# Substitutions in a minibinder against a DUF4164 protein

A helical surface that mixes leucine and valine with arginine and acidic residues poses two chemical problems at once. A binder must cover the nonpolar side chains closely enough to exclude water, yet leave each charged group either solvated or paired. The DUF4164 domain-containing protein from Hyphomicrobiales presents such a surface, here to a helical minibinder of 64 residues.

Target sequence: MTDASPVRVELLERRLSLVVALSGLNAESLKWTQLLGAIEMDIQRIELELDRNGASEQLVRDLHGAETSAASIRTALSDCEERIAAAERQVDEVDRLLAAV

Starting binder sequence: PSKEEILELFRKFAKEGTEKLAEELVKAYKDNPKAFFAAPEEYYSKEDPEMAARILLVVGNRLN

The predicted pose of the binder on its target:
């Protein structure tokens, strides 16, 4: 009986590390998604108020601020999703290598 | 924990899948992360590779 395969151990260690990273990225993605949803509701509310009551300088500034925040959050979410996809591809590669060992 | 103790945790998790067993597996990893992987390697190679990967998913999701 031989001891544990060092290559397989390293691949399993790598897989666990990737799962930990994915768990953090998924949590970050959810956070951004929830914040974006809240801001999009604010934008909708402000737009309704503009439609009903006419423009004011404060409403226009509030809308601009919310749209700027939403754009920043969409960028953070897109970056997070790209990192998730990259990590998922790395898990797929680790799984392919595990199957070959 | 010893390799055999961790292997028994893998076997119990495969049968029962309880939160308590998941916590015990996480503790086993944290107690000695480097030595931990002899058991998953053996379970993967000799018993159930899909379940080994699933258990490591459960452990990884409970770590930072």
């Amino acid at each position: 009986m031989t001891d544990a395969s060092p290559v397989r151990v390293e691949l399993l260690e790598r897989r666990l590390s990737l799962v930990v990273a994915l768990s953090g990225l998924n949590a970050e993605s959810l956070k951004w998604t929830q914040l974006l949803g809240a801001i999009e509701m604010d934008i909708q509310r402000i737009e309704l108020e503009l439609d009903r009551n006419g423009a004011s300088e404060q409403l226009v500034r509030d809308l601009h601020g919310a749209e700027t925040s939403a754009a920043s959050i969409r960028t953070a979410l897109s970056d997070c999703e790209e990192r998730i996809a990259a990590a998922e591809r790395q898990v797929d590669e680790v799984d392919r290598l595990l199957a070959a060992v | 924990p010893s390799k055999e103790e961790i292997l028994e945790l893998f076997r119990k998790f495969a049968k029962e899948g309880t939160e308590k067993l998941a916590e015990e597996l996480v503790k086993a990893y944290k107690d000695n992360p480097k030595a931990f992987f002899a058991a998953p390697e053996e379970y993967y190679s000799k018993e159930d590779p899909e379940m080994a990967a699933r258990i490591l998913l459960v452990v990884g999701n409970r770590l930072n």

At the start, binder residues Y29, F37, L56, L57, V59 and L63 cover a nonpolar stripe formed by target L12, L16, V19 and V20. Binder E41 forms a salt bridge with target R8, and binder Y44 rests against target R8 and L98. All structures and binding outcomes here come from computation, and none has been measured. Each mutant is built on the best design so far, the incumbent, and compared with it. Substitutions always refer to the binder.

1. A53L makes predicted binding stronger. Alanine hardly reaches target R15, whereas leucine lies against it. Arginine has a hydrocarbon stem beneath its charged tip, and covering that stem probably explains the gain. Elsewhere, binder E41 now meets target L12, and binder Y44 hydrogen-bonds to the backbone of target L98. This mutant becomes the incumbent.

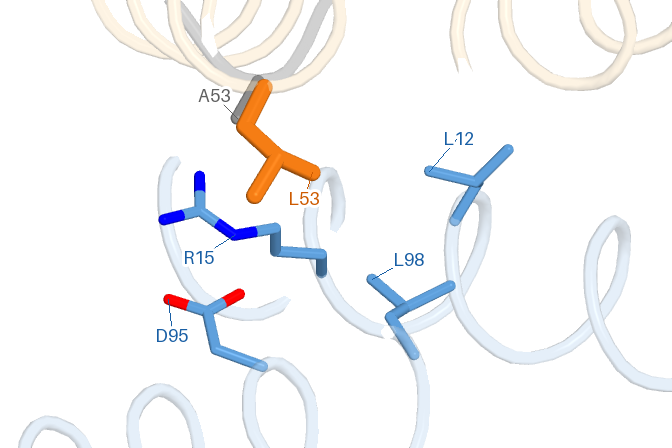
A53L is shown with target L12, R15, D95 and L98, with the old side chain in gray, the new one in orange and the target's residues in blue. Here and below, any dashes link polar atoms that lie close in one sampled model; some don't hold up in repeat predictions, and the text doesn't count them.

2. With L53D, computed binding goes down sharply. The leucine packed against target R15, but the aspartate mutant cannot be placed reliably on the target. Although an acid might seem a natural partner for arginine, the likely cost is lost nonpolar contact, perhaps with repulsion from nearby target D95. Leucine stays.

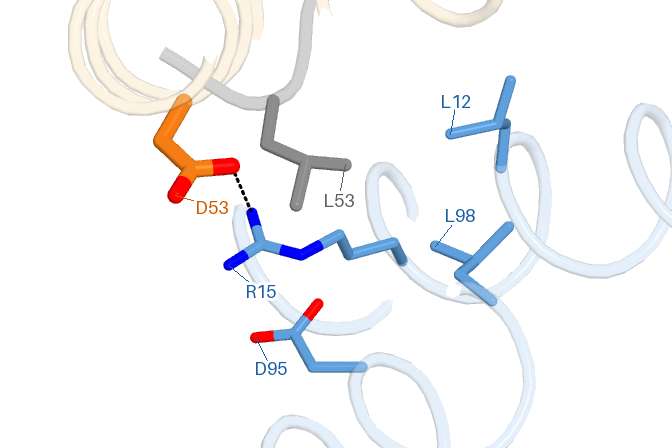
L53D is shown with target L12, R15, D95 and L98.

3. G60N+N64Q is a much poorer predicted binder. In the incumbent, G60 grazes target L16, V19 and V20, and binder N64 hydrogen-bonds to the backbone of target V20. The mutant yields no dependable bound structure. A side chain at position 60 may crowd the helices apart, but the two effects cannot be separated, and neither substitution is kept.

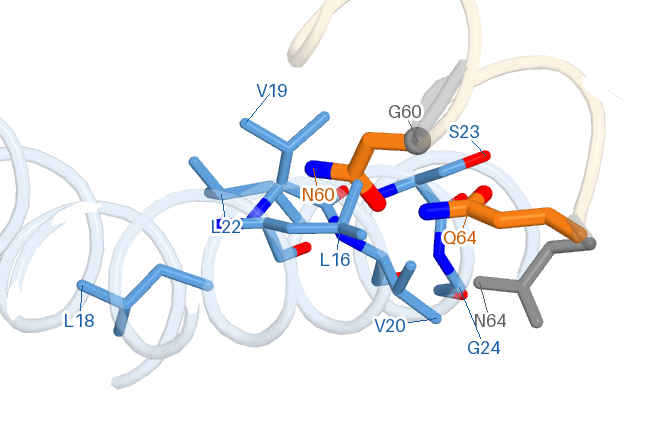
G60N+N64Q is laid onto the incumbent's pose, near target L16, V19, V20 and S23.

4. Y44F leaves predicted binding about the same. Phenylalanine keeps the ring against target R8 and L98 but lacks the hydroxyl that can bond to the backbone of target L98 and A99. Binder E41 also loses contact with target L12. The hydroxyl therefore appears dispensable, although the incumbent retains its tyrosine.

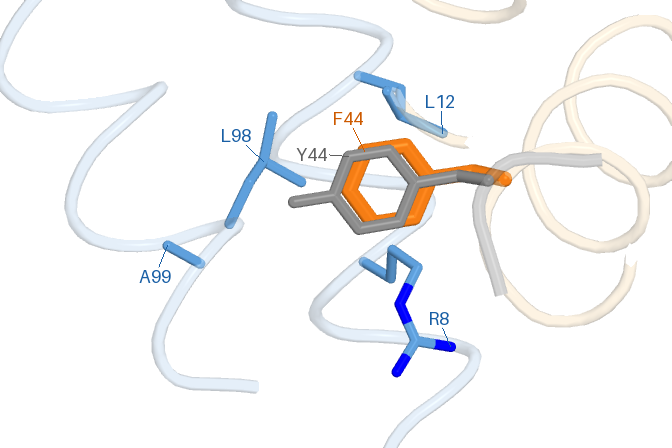
Y44F is shown with target R8, L12, L98 and A99.

5. E41S+G60M is expected to be a far weaker binder. It removes a glutamate that pairs with target R8 and touches target V9 and L12, and adds bulk where glycine skims the nonpolar stripe. No trustworthy binding arrangement emerges. Either substitution could be responsible, and both are dropped.

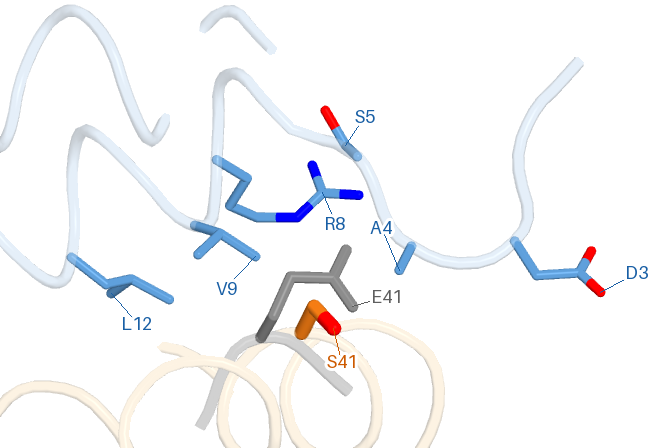
E41S, from the double mutant laid onto the incumbent's pose, is shown with target S5, R8, V9 and L12.

6. E41S alone makes predicted binding much weaker. The binder's placement is again uncertain, so this substitution suffices for a large loss even with glycine at position 60. Short, neutral serine cannot form the salt bridge to target R8 and presumably gives up much of glutamate's packing too. The incumbent stands.

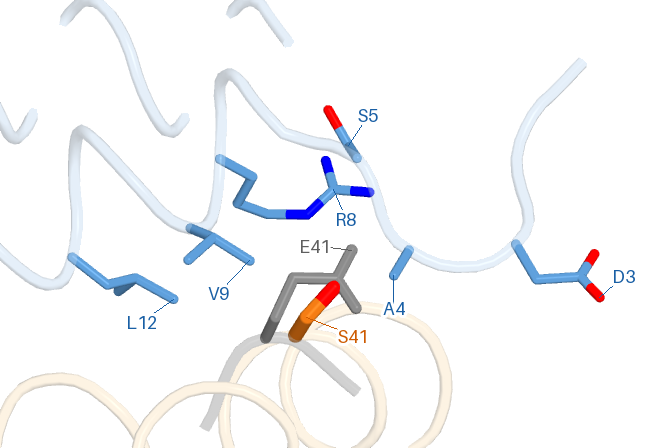
E41S is laid onto the incumbent's pose, beside target S5, R8, V9 and L12.

7. With L57D, computed binding goes up sharply. Leucine's contact with target V19 gives way to a salt bridge between aspartate and target R15. The ion pair seems to outweigh both that packing and the lost hydrogen bond from binder N64 to the backbone of target V20. Aspartate thus has opposite effects at positions 53 and 57, one helical turn apart beside the same arginine. This mutant is the new incumbent.

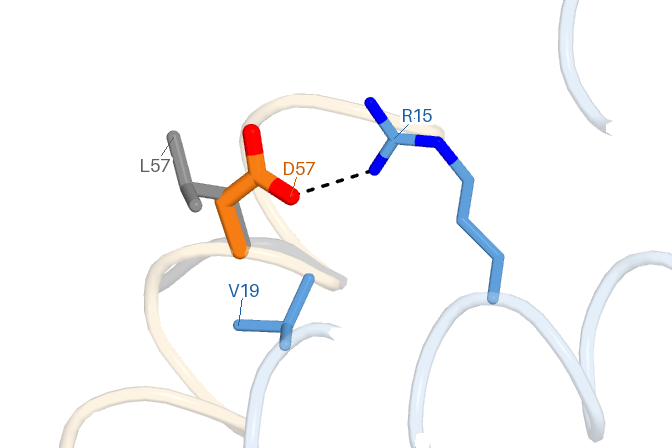
L57D is shown with target R15 and V19.

8. F37W+L56E is a comparable predicted binder. Tryptophan keeps phenylalanine's contacts with target L12, E13 and L16, reaches target V9 and hydrogen-bonds to target E13. Glutamate keeps leucine's contact with target L12, adds target L16 and pairs with target R15. Binder Y44 and N64 also gain hydrogen bonds to the target backbone. The cost of stripping water from the new polar groups may cancel these additions. Neither substitution is carried forward.

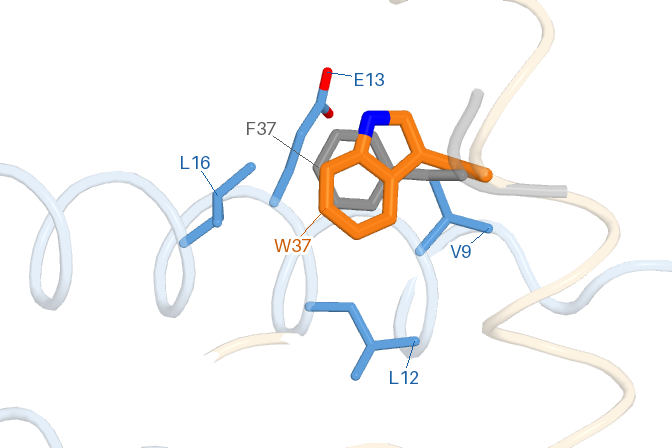
F37W, from the double mutant, is shown with target V9, L12, E13 and L16.

9. For L53R+D57S, predicted binding is weaker. The new arginine still lies against target R15 and forms a salt bridge with target D95, but it brings positive charge close to R15. Serine touches target V19 and offers R15 a hydrogen bond in place of an ion pair. Poorer charge matching is a plausible cause, though neither substitution is tested alone. Binder L53 and D57 remain.

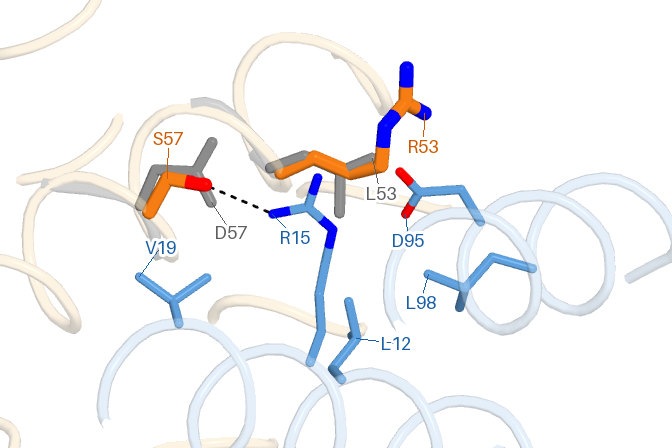
L53R+D57S is shown with target R15, V19 and D95.

10. E41H is a poorer predicted binder. Like glutamate, histidine contacts target S5, R8 and V9, and it hydrogen-bonds to the first two, but the salt bridge is gone. The loss is milder than that seen earlier with serine, suggesting that reach and hydrogen bonding partly compensate for the missing charge. Glutamate is retained.

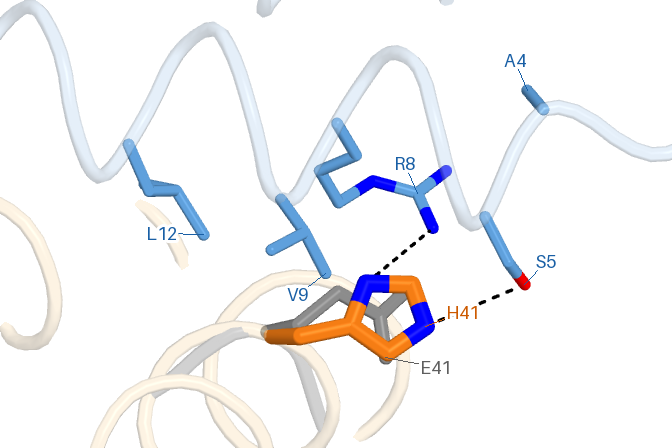
E41H is shown with target S5, R8 and V9.

11. With K34N, computed binding holds steady. Both side chains only brush target E13, so the lysine's charge apparently contributes little. Binder N64 regains its hydrogen bond to the backbone of target V20 without evident benefit, and the incumbent is unchanged.

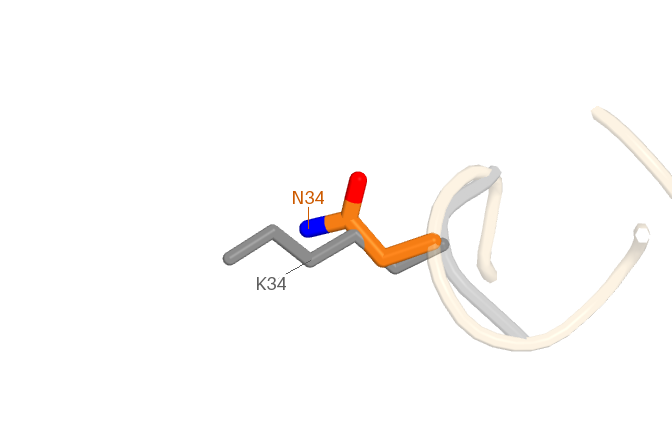
K34N is shown with no target residue close enough to draw.

12. K46Q is expected to bind about as well as the incumbent. Neither lysine nor glutamine makes a lasting contact with the target, which fits the neutral result. The substitution is not adopted.

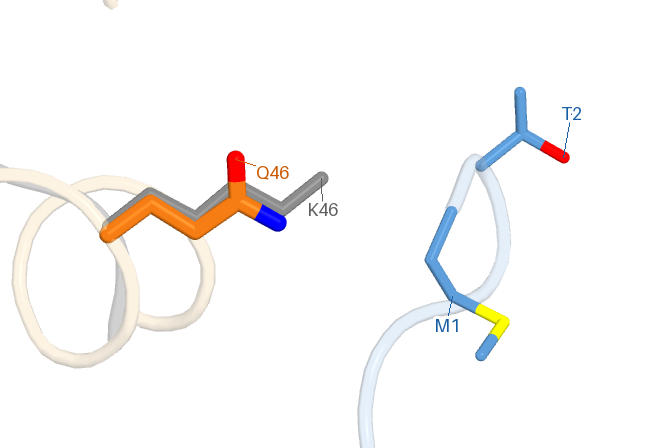
K46Q is shown with target M1 and T2.

13. L53D+N64I makes predicted binding far weaker. It replaces the leucine against target R15 and an asparagine only lightly touching target V20, and no reliable complex results. Mutant 2 makes aspartate the likelier cause, although isoleucine may contribute. Both are discarded.

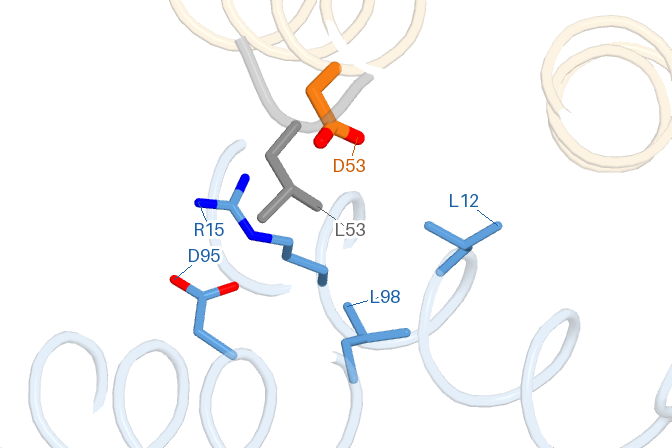
L53D, from the double mutant, is shown with target L12, R15, D95 and L98.

14. After L21E, computed binding is essentially unchanged. Position 21 lies in the binder's second helix, where neither residue engages the target consistently. The incumbent keeps its leucine.

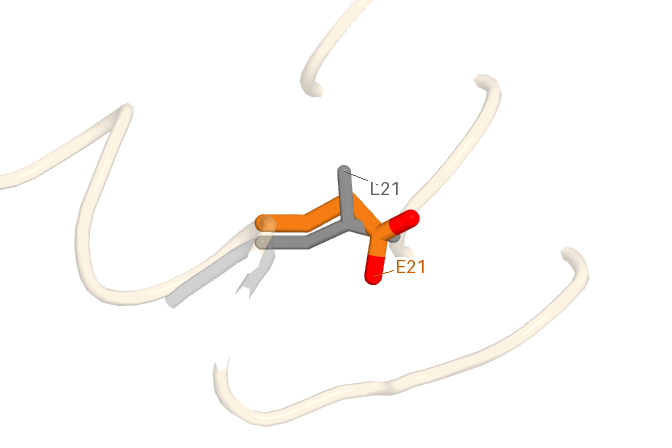
L21E is shown with no target residue within drawing distance.

15. P40Y is expected to be a much weaker binder. Proline scarcely meets target L12, whereas tyrosine packs against it. Binder L56 gains contacts with target R15 and L16, and binder N64 bonds to the target backbone, while binder V59 loses target L16. These contacts do not account for so large a loss, though the bulky ring may disturb how the helices sit. Tyrosine is not kept.

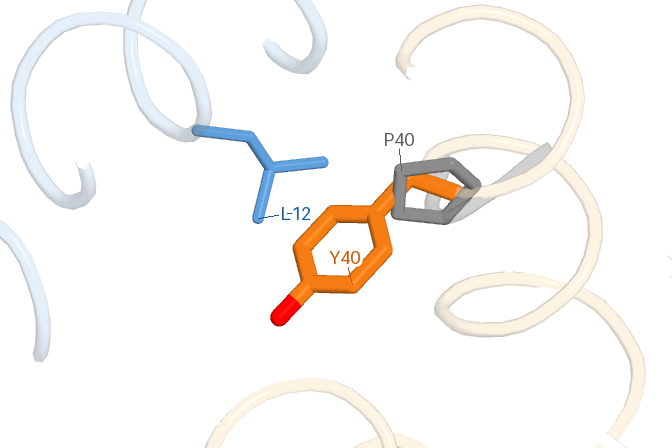
P40Y is shown with target L12.

16. A38L+P40V is a better predicted binder. Position 38 stays peripheral, trading a slight contact with target A4 for one with target V9. Valine settles against target L12, which proline hardly reached, and binder L56 gains contact with target R15. A compact nonpolar group may fit where tyrosine does not, but neither substitution can be credited alone. Both pass into the new incumbent.

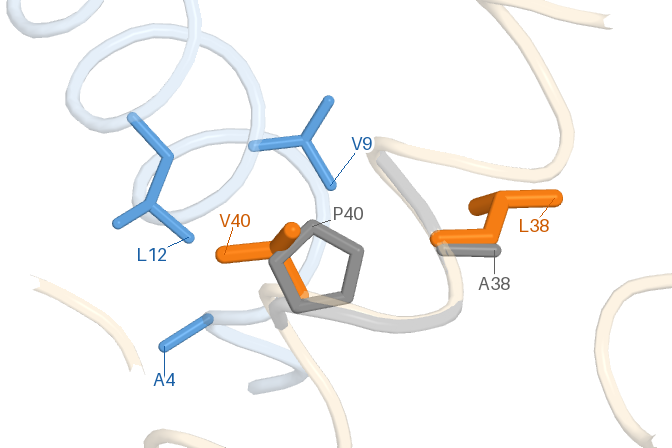
A38L+P40V is shown with target A4, V9 and L12.

17. V40I leaves predicted binding much as it was. Both branched side chains rest on target L12. Binder Y44 now also touches that leucine, and binder K46 hydrogen-bonds to target T2. The extra carbon seems to be tolerated without advantage, so valine stays.

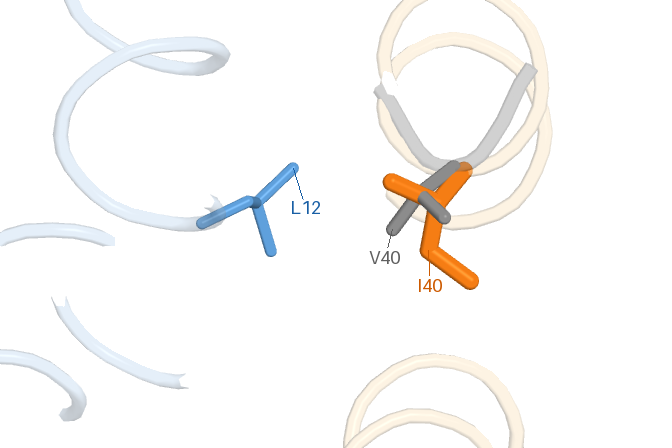
V40I is shown with target L12.

18. With S45E, computed binding stays level. Serine makes only glancing contact with target R8, whereas glutamate forms a salt bridge to it. That arginine already pairs with binder E41, and a second acid probably has little to add. The substitution is left out.

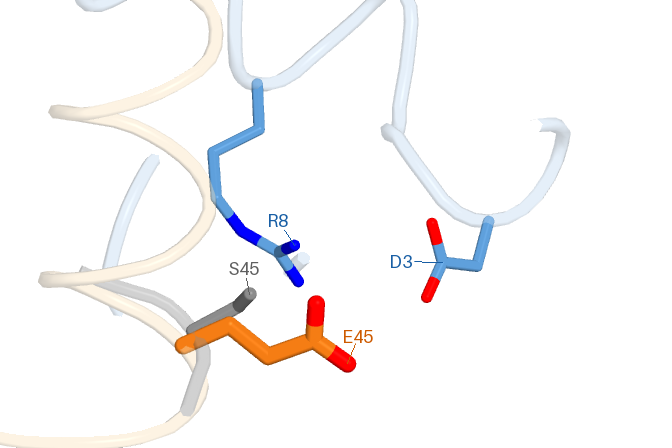
S45E is shown with target D3 and R8.

The best design overall is mutant 16, which carries A38L+P40V+A53L+L57D relative to the start. Its predicted binding is far stronger than that of the starting design, and its interface is modelled with confidence.

Final binder sequence: PSKEEILELFRKFAKEGTEKLAEELVKAYKDNPKAFFLAVEEYYSKEDPEMALRILDVVGNRLN

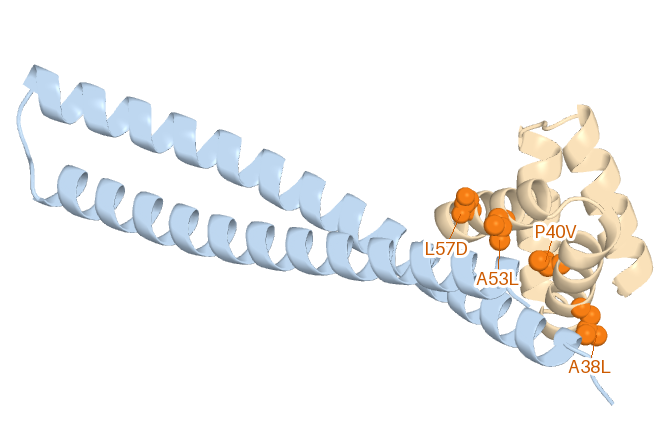
The final complex is shown with the target in pale blue, the binder in pale orange and the side chains that differ from the start as orange spheres.

The predictions favor a binder that covers the target's nonpolar stripe and gives each of two arginines a well-placed acid: binder E41 for target R8, and binder D57 for target R15. Each arginine also receives packing, from an aromatic ring at binder position 44 and a leucine at position 53, respectively. Along the stripe, binder F37, V40 and L56 cover target L12, binder Y29, F37 and V59 cover target L16, and binder L63 covers target V20, although positions 29, 59 and 63 are untested. At position 40, valine or isoleucine is favored, at least alongside binder L38.

The predictions argue against replacing the acid at binder position 41, putting aspartate at 53 or tyrosine at 40, and making the surroundings of target R15 more positive. Keeping glycine at 60 is prudent, though the evidence comes only from double mutants. Additional hydrogen bonds and second salt bridges do not by themselves ensure stronger predicted binding.